Interviewer: What surface does this minibinder cover?

Designer: A largely helical patch, with neighbouring loops, on CcmA, the heme-transporting ATPase of cytochrome c biogenesis in Pseudomonadota.

Interviewer: The target sequence is: MRTQEVSVLEAHDLKCVKGSTELFSNVHLELESGEALVVEGSNGSGKTSLLRILCGFNYPADGEITWNGESVEGHDNYQQQISYIGHASGVKLDLTVTENLVFAQRLVGSDRTEAEIKEIIRAVGLFKQRNILTRKLSAGQKRRVALARLQLEERQLWILDEPLTALDKDFVAEFEMVLKNHLEQKGMLIVTTHRELKLPSTLMKKISLSNL

The 73-residue binder starts as: MTAFEKALDLFLFGFVYFGGDPDFPQEILRDFFYELIGKRYSDEELAQMSDKEIRALVMEALREMRKWLKENQ

In silico complex, binder last:
Amino acid sequence: MRTQEVSVLEAHDLKCVKGSTELFSNVHLELESGEALVVEGSNGSGKTSLLRILCGFNYPADGEITWNGESVEGHDNYQQQISYIGHASGVKLDLTVTENLVFAQRLVGSDRTEAEIKEIIRAVGLFKQRNILTRKLSAGQKRRVALARLQLEERQLWILDEPLTALDKDFVAEFEMVLKNHLEQKGMLIVTTHRELKLPSTLMKKISLSNL
Amino acid sequence: MTAFEKALDLFLFGFVYFGGDPDFPQEILRDFFYELIGKRYSDEELAQMSDKEIRALVMEALREMRKWLKENQ
């Protein structure tokens, strides 16, 4: 039995202001290896803003974020632990499915073989579409291209903004198994969703960003 | 393709990858990358860089682009 490294993400007193409007304040969270955090809240409560702050893409107006006890501010090492899939798909529409993954690999420094990339495409149900321009794909298929990045990048912390939107029930069930396996391998998950996630409740935490 | 053009392609992809507007004028992105990176390094210098070094320059350019966009909103 191998000892697994325990990772801990903490945020204390997070505050987000957009323009003159405070989206949230006094947000606290703690997330450990093997745990999922579900971020809830009305539209406009700052869910996407919180996820981007936790990714290090945006600075909070106040508060601190630590990874394994060390501040994440200005540290590229923390960002290398994160796979982020935002509300926008983050796919280049004038590239094929395969080309999107090849460019993503070059950007993040992954070393997947061509055969491995084909297997990743197959796993998200897009093998027949692998040479089709992403512009020609349905919204659900574009989402599947974005989700394929999770296998490409193999990062410990997944931060996913509405990852199940536009997906059919069969793919949702398959993706929920991917999420469960990630947690079982001591991965970490932060997710927004309007759909109930079928994950073990003992592994899930929730935070609400009600307009306060 | 030149080493600069390869790095530029990666920067243009990265802009969208990290949530940039896919309809944002690519001409502005190209000019930005040229001013920040293209004027600093010759094509020969870029060609001698490792893949890791090129990724670091692209990530720097993406950070500066995000800062520029924030300042011009």

Designer: All structures and binding outcomes here are computational estimates, and none has been measured.

Interviewer: The binder's Leu10, in helix 1, rests against the target's Arg106 and Leu107. Could Leu10→Met cost some grip?

Designer: Yes, the predicted grip loosens, so the start remains the working design. Met10 keeps only Leu107, and binder Val16 loses target Lys92. In these surroundings, flexible methionine may fit less snugly.

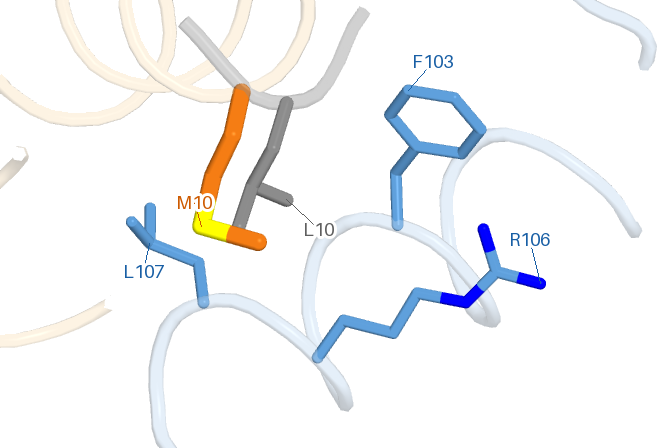
Leu10→Met, with the old side chain gray, the new one orange, and target Phe103, Arg106 and Leu107 blue. Only one of the repeated predictions is pictured each time, with dashes for its possible hydrogen bonds; the description keeps to bonds found in a majority of the models.

Interviewer: Binder Phe13 sits among target Lys92, Leu95, Asn100, Phe103, Ala104 and Leu107. Is Phe13→Tyr likely to hurt?

Designer: No, the modelled interaction stays about the same, and Phe13 remains. Tyrosine hydrogen-bonds to Asn100's backbone but loses Leu95, perhaps an even trade.

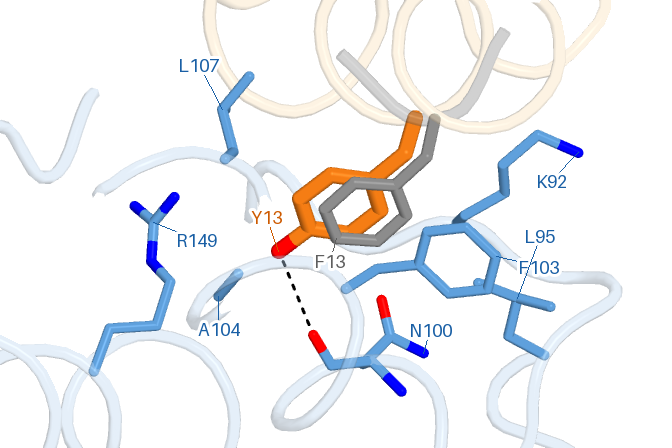
Phe13→Tyr among target Lys92, Leu95, Asn100 and Phe103.

Interviewer: Met59, in binder helix 4, grazes target Leu107. Is binding worse after Met59→Gln?

Designer: No, it is predicted to be better, and Gln59 joins the working design. Its amide hydrogen-bonds to Leu107's backbone, which probably helps. Nearby contacts also rearrange, with binder Asp9 trading target Phe103 for a salt bridge to Lys92.

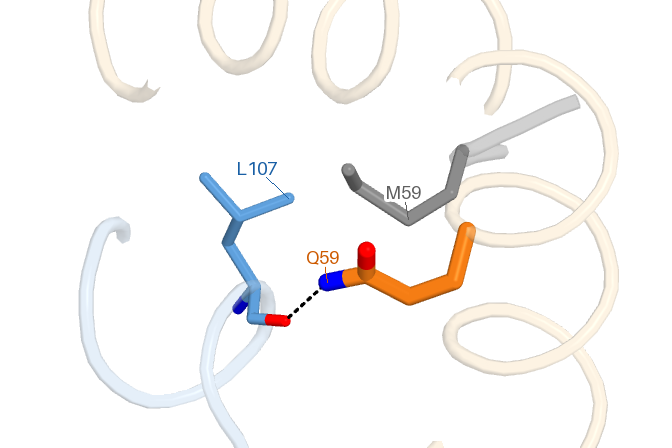
Met59→Gln beside target Leu107.

Interviewer: Binder Leu12 and Glu35, in helices 1 and 2, have no lasting target contact. Could Leu12→Met with Glu35→Lys weaken the hold?

Designer: No, the computed hold tightens, and both carry forward. Neither new residue engages the target, so the contacts don't explain the gain.

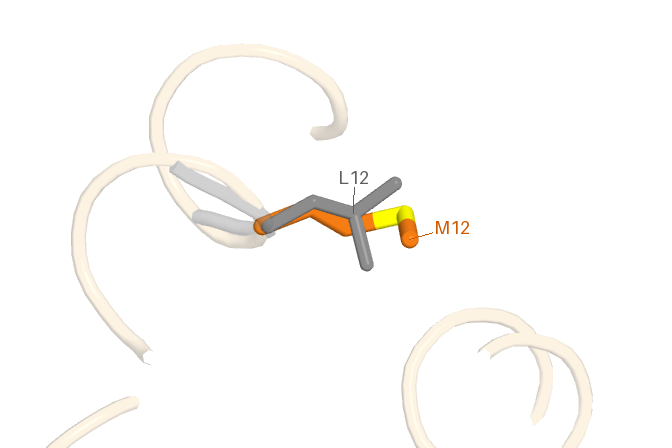
Leu12→Met, with no target residue close enough to draw.

Interviewer: In binder helix 1, Tyr17 meets target Ala104, Leu107 and Val108 and hydrogen-bonds to Arg149 and Glu153. Its neighbour Phe18 touches target Phe57, Leu107 and Val108. Would Tyr17→Gln with Phe18→Met hurt?

Designer: No, the predicted interaction is much the same, and neither is kept. Gln17 still hydrogen-bonds to Arg149 and Met18 still touches Phe57, which may be enough.

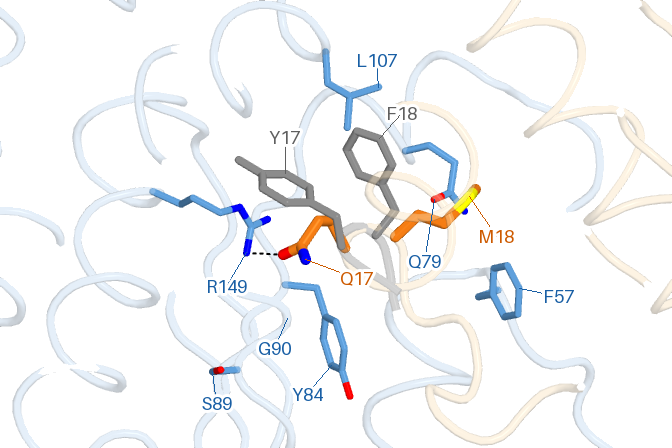
Tyr17→Gln and Phe18→Met near target Phe57, Leu107 and Arg149.

Interviewer: Phe32, in binder helix 2, has no regular partner on the target. Does Phe32→His make a worse binder?

Designer: No, it is expected to bind about equally, so Phe32 stays. Histidine finds no partner either, which may be why.

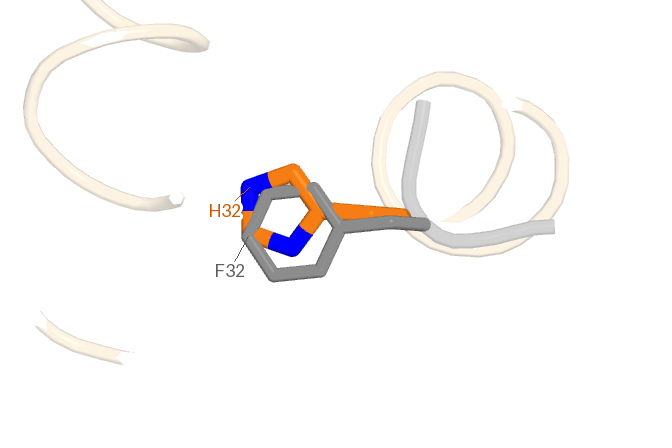
Phe32→His, with no target residue within drawing range.

Interviewer: The binder's terminal Gln73 brushes target Tyr59. Could Gln73→Trp loosen the grip?

Designer: No, the modelled grip stays about as before, and the change is dropped. Tryptophan never settles against the target, so its bulk apparently adds nothing.

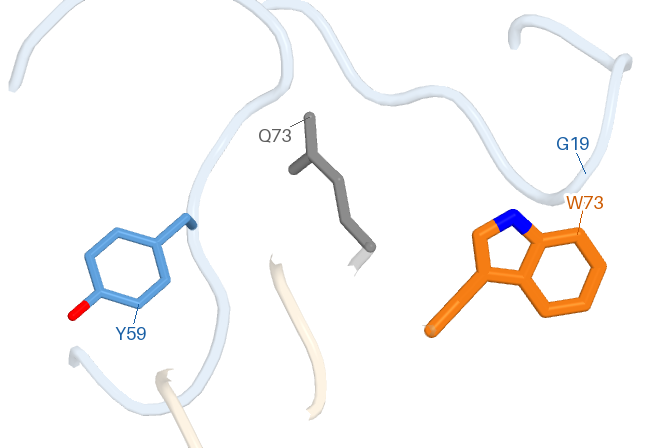
Gln73→Trp near target Gly19 and Tyr59.

Interviewer: Binder Asp9 pairs with target Lys92, binder Phe18 meets target Phe57, Leu107 and Val108, and Leu62 in binder helix 4 skims Leu107. Are Asp9→Arg, Phe18→Leu and Leu62→Ala together likely to hurt?

Designer: Yes, the predicted damage is large, and all are discarded. Arg9 lies against target Phe103, Leu18 keeps Phe57 and forms a backbone hydrogen bond to target Arg52, and Ala62 loses contact. Binder Tyr17 also loses a hydrogen bond to target Arg149. Replacing a salt bridge with like charges is a plausible cause, though this step doesn't isolate it.

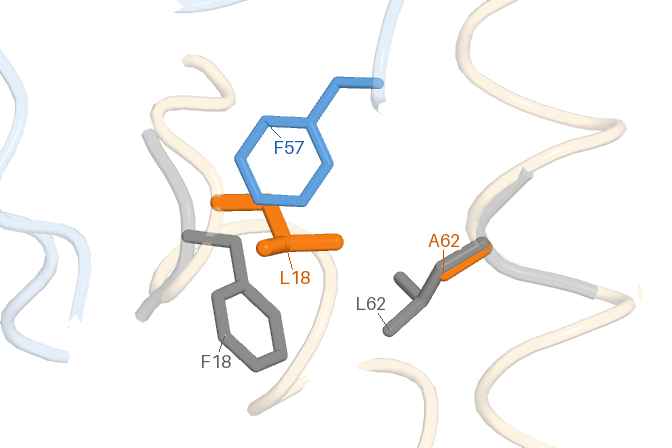
Phe18→Leu and Leu62→Ala near target Phe57, with the old binder overlaid on the new pose.

Interviewer: In binder helix 4, Arg55 hydrogen-bonds to target Arg106's backbone and lies along Leu107, Val108 and Gly109. Binder Gln59 bonds to Leu107's backbone. Is binding worse after Arg55→Ile and Gln59→Met?

Designer: Yes, it is computed to be worse, so neither stays. Ile55 touches Arg106 and Leu107, while Met59 hardly reaches Leu107. These nonpolar side chains cannot supply the hydrogen bonds, which likely explains the loss.

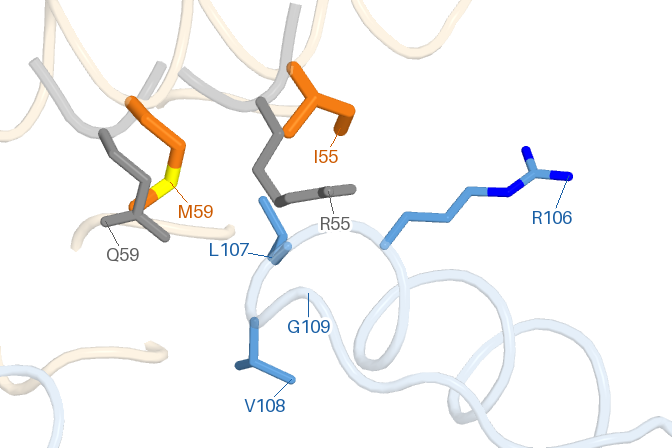
Arg55→Ile and Gln59→Met beside target Arg106 through Gly109.

Interviewer: Asp21, in a binder loop, forms a salt bridge with target Arg52. Could Asp21→Asn cost some grip?

Designer: Yes, the predicted grip loosens, and Asp21 stays. Asparagine still touches Arg52 but forms no salt bridge. With size nearly unchanged, the missing charge is the likely reason.

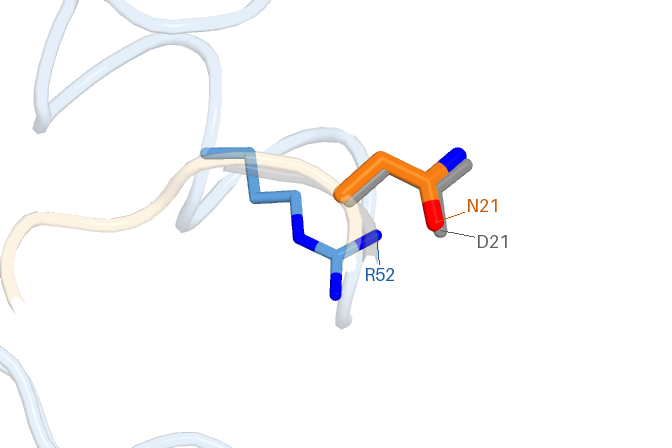
Asp21→Asn beside target Arg52.

Interviewer: Binder Leu10 and Phe13 both touch target Phe103 and Leu107, with Phe13 also reaching target Lys92 and Ala104. Binder Val16 grazes target Tyr84 and Gly90. Would Leu10→Met, Phe13→Val and Val16→Leu harm the interaction?

Designer: No, they are predicted to help, and all enter the working design. Met10 spans target Phe103, Arg106 and Leu107, Val13 meets target Gly90, Lys92, Phe103 and Leu107, and Leu16 brushes target Tyr84, Ala88 and Gly90. Binder Tyr17 loses its hydrogen bonds to target Arg149 and Glu153. Since Met10 alone fares worse, its value may depend on its neighbours, but no single change can take the credit.

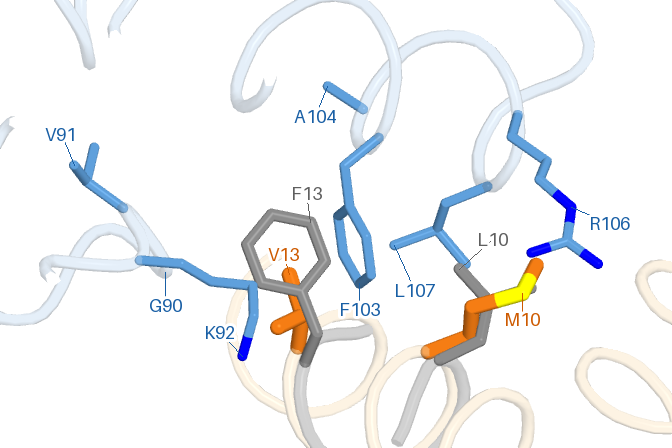
Phe13→Val and Leu10→Met near target Gly90, Lys92, Phe103, Arg106 and Leu107.

Interviewer: Binder Phe18 now rests against target Phe57 and Gln79. Does Phe18→Tyr leave a worse binder than the working design?

Designer: No, modelled binding is about equal, and Phe18 stays. Tyrosine keeps both partners, so its hydroxyl seems to add little.

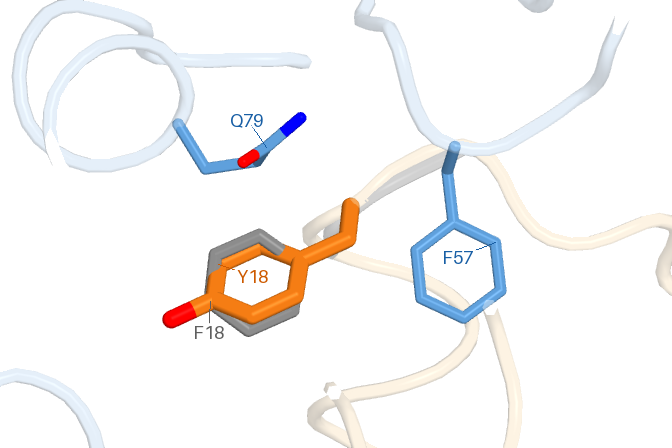
Phe18→Tyr beside target Phe57 and Gln79.

Interviewer: Binder Asp9 now touches target Phe103 as well as pairing with Lys92. Could Asp9→Gly weaken the hold?

Designer: Yes, the predicted hold loosens greatly, and the change is rejected. Gly9 only skims target Leu95 and Phe103. The binder shifts, and its Met10 and Val13 lose target Leu107. As with arginine here, the lost salt bridge probably matters, and glycine may also destabilize the helix.

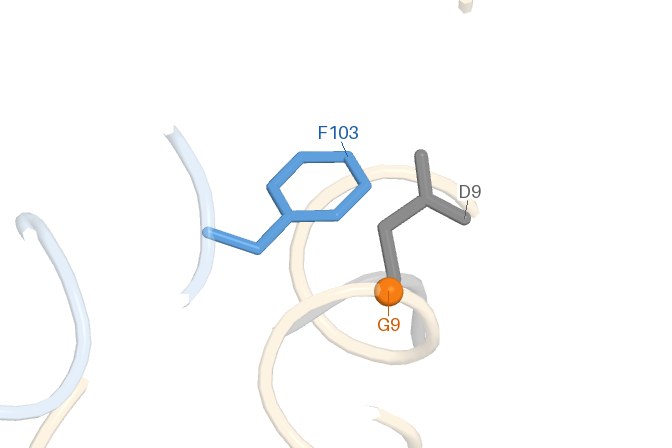
Asp9→Gly near target Phe103, with the old binder overlaid on the new pose.

Interviewer: Binder Phe18 touches target Phe57 and Gln79, while Arg40, in binder helix 2, has no consistent target contact. Is Phe18→Gln with Arg40→Lys likely to hurt?

Designer: No, the computed interaction stays about level, and neither is adopted. Gln18 keeps Phe57 and Lys40 remains unengaged, suggesting that position 18 doesn't require a ring.

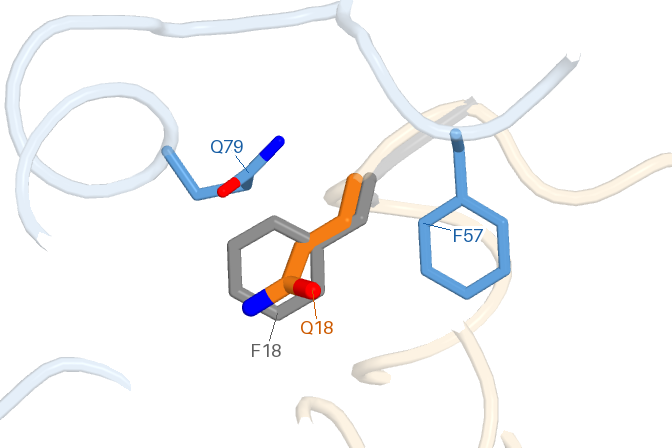
Phe18→Gln beside target Phe57 and Gln79.

Interviewer: Binder Arg55 still holds the target's Arg106 to Gly109 stretch, and its helix neighbours Leu62 and Met65 lightly touch target Phe57. Is binding worse after Arg55→Leu, Leu62→Trp and Met65→Tyr?

Designer: Yes, it is predicted to be worse, so none is kept. Leu55 retains only target Leu107, Trp62 finds no partner, and Tyr65 leans on Phe57. Binder Leu69 moves from Phe57 to target Tyr59. Losing Arg55's hydrogen bond is again a suspect, though never isolated.

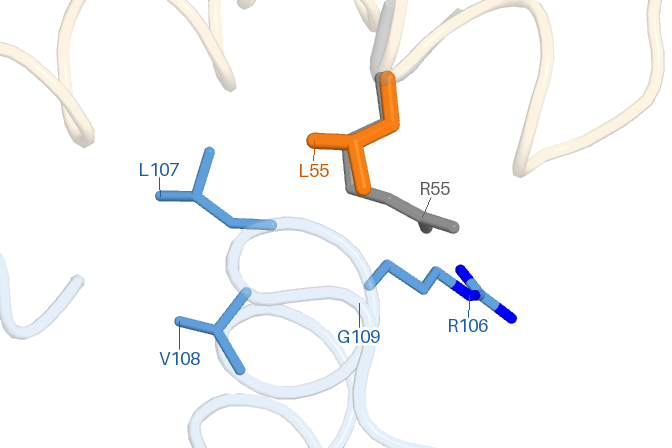
Arg55→Leu beside target Arg106 through Gly109.

Interviewer: Binder Leu16 brushes target Tyr84, Ala88 and Gly90, and Arg66 in binder helix 4 lies against target Phe57. Could Leu16→Ile with Arg66→Ala cost some grip?

Designer: No, the expected grip stays about as before, and neither carries forward. Ile16 meets target Ser89, and Ala66 still reaches Phe57, so arginine's length seems dispensable there.

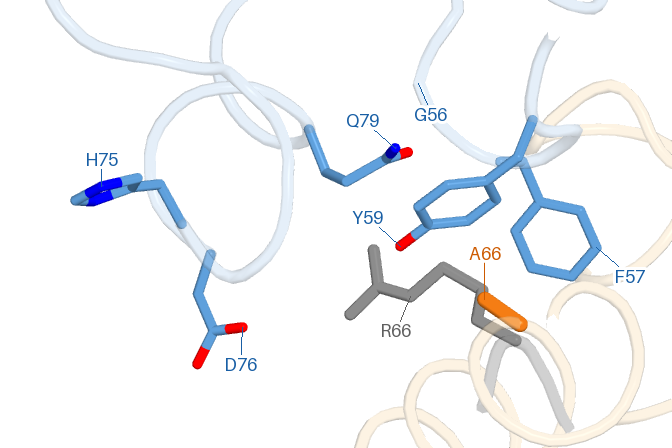
Arg66→Ala near target Phe57, Tyr59 and Asp76.

Interviewer: Which design comes out best?

Designer: The one carrying Leu10→Met, Leu12→Met, Phe13→Val, Val16→Leu, Glu35→Lys and Met59→Gln. It is predicted to bind far better than the start, with a confidently modelled interface.

Its sequence is: MTAFEKALDMFMVGFLYFGGDPDFPQEILRDFFYKLIGKRYSDEELAQMSDKEIRALVQEALREMRKWLKENQ

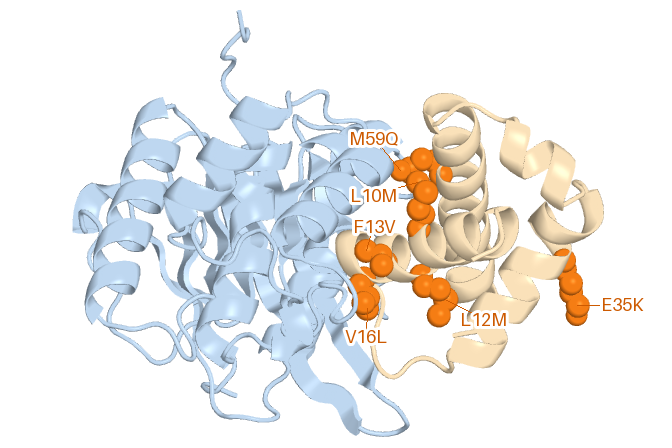
The final complex, with the target pale blue, the binder pale orange, and side chains that differ from the start as orange spheres.

Interviewer: What does this target want from a binder?

Designer: The predictions favor acidic side chains at binder positions 9 and 21, facing target Lys92 and Arg52. They also favor hydrogen-bond donors for the backbone of target Leu107 and Arg106: binder Gln59 and, less certainly, Arg55. The binder's Asp51, Arg63 and Lys70 form further salt bridges with target Arg106, Asp76 and Glu73, though no step tests them.

Around target Phe103 and Leu107, they favor nonpolar contact from binder Met10 and Val13, as a set with Leu16. Binder position 18 accepts varied side chains that reach target Phe57, and position 17 tolerates glutamine against target Arg149, at least alongside binder Met18. The things to avoid are removing the negative charge at binder position 9 or 21, and replacing the donors at 55 and 59 with nonpolar side chains.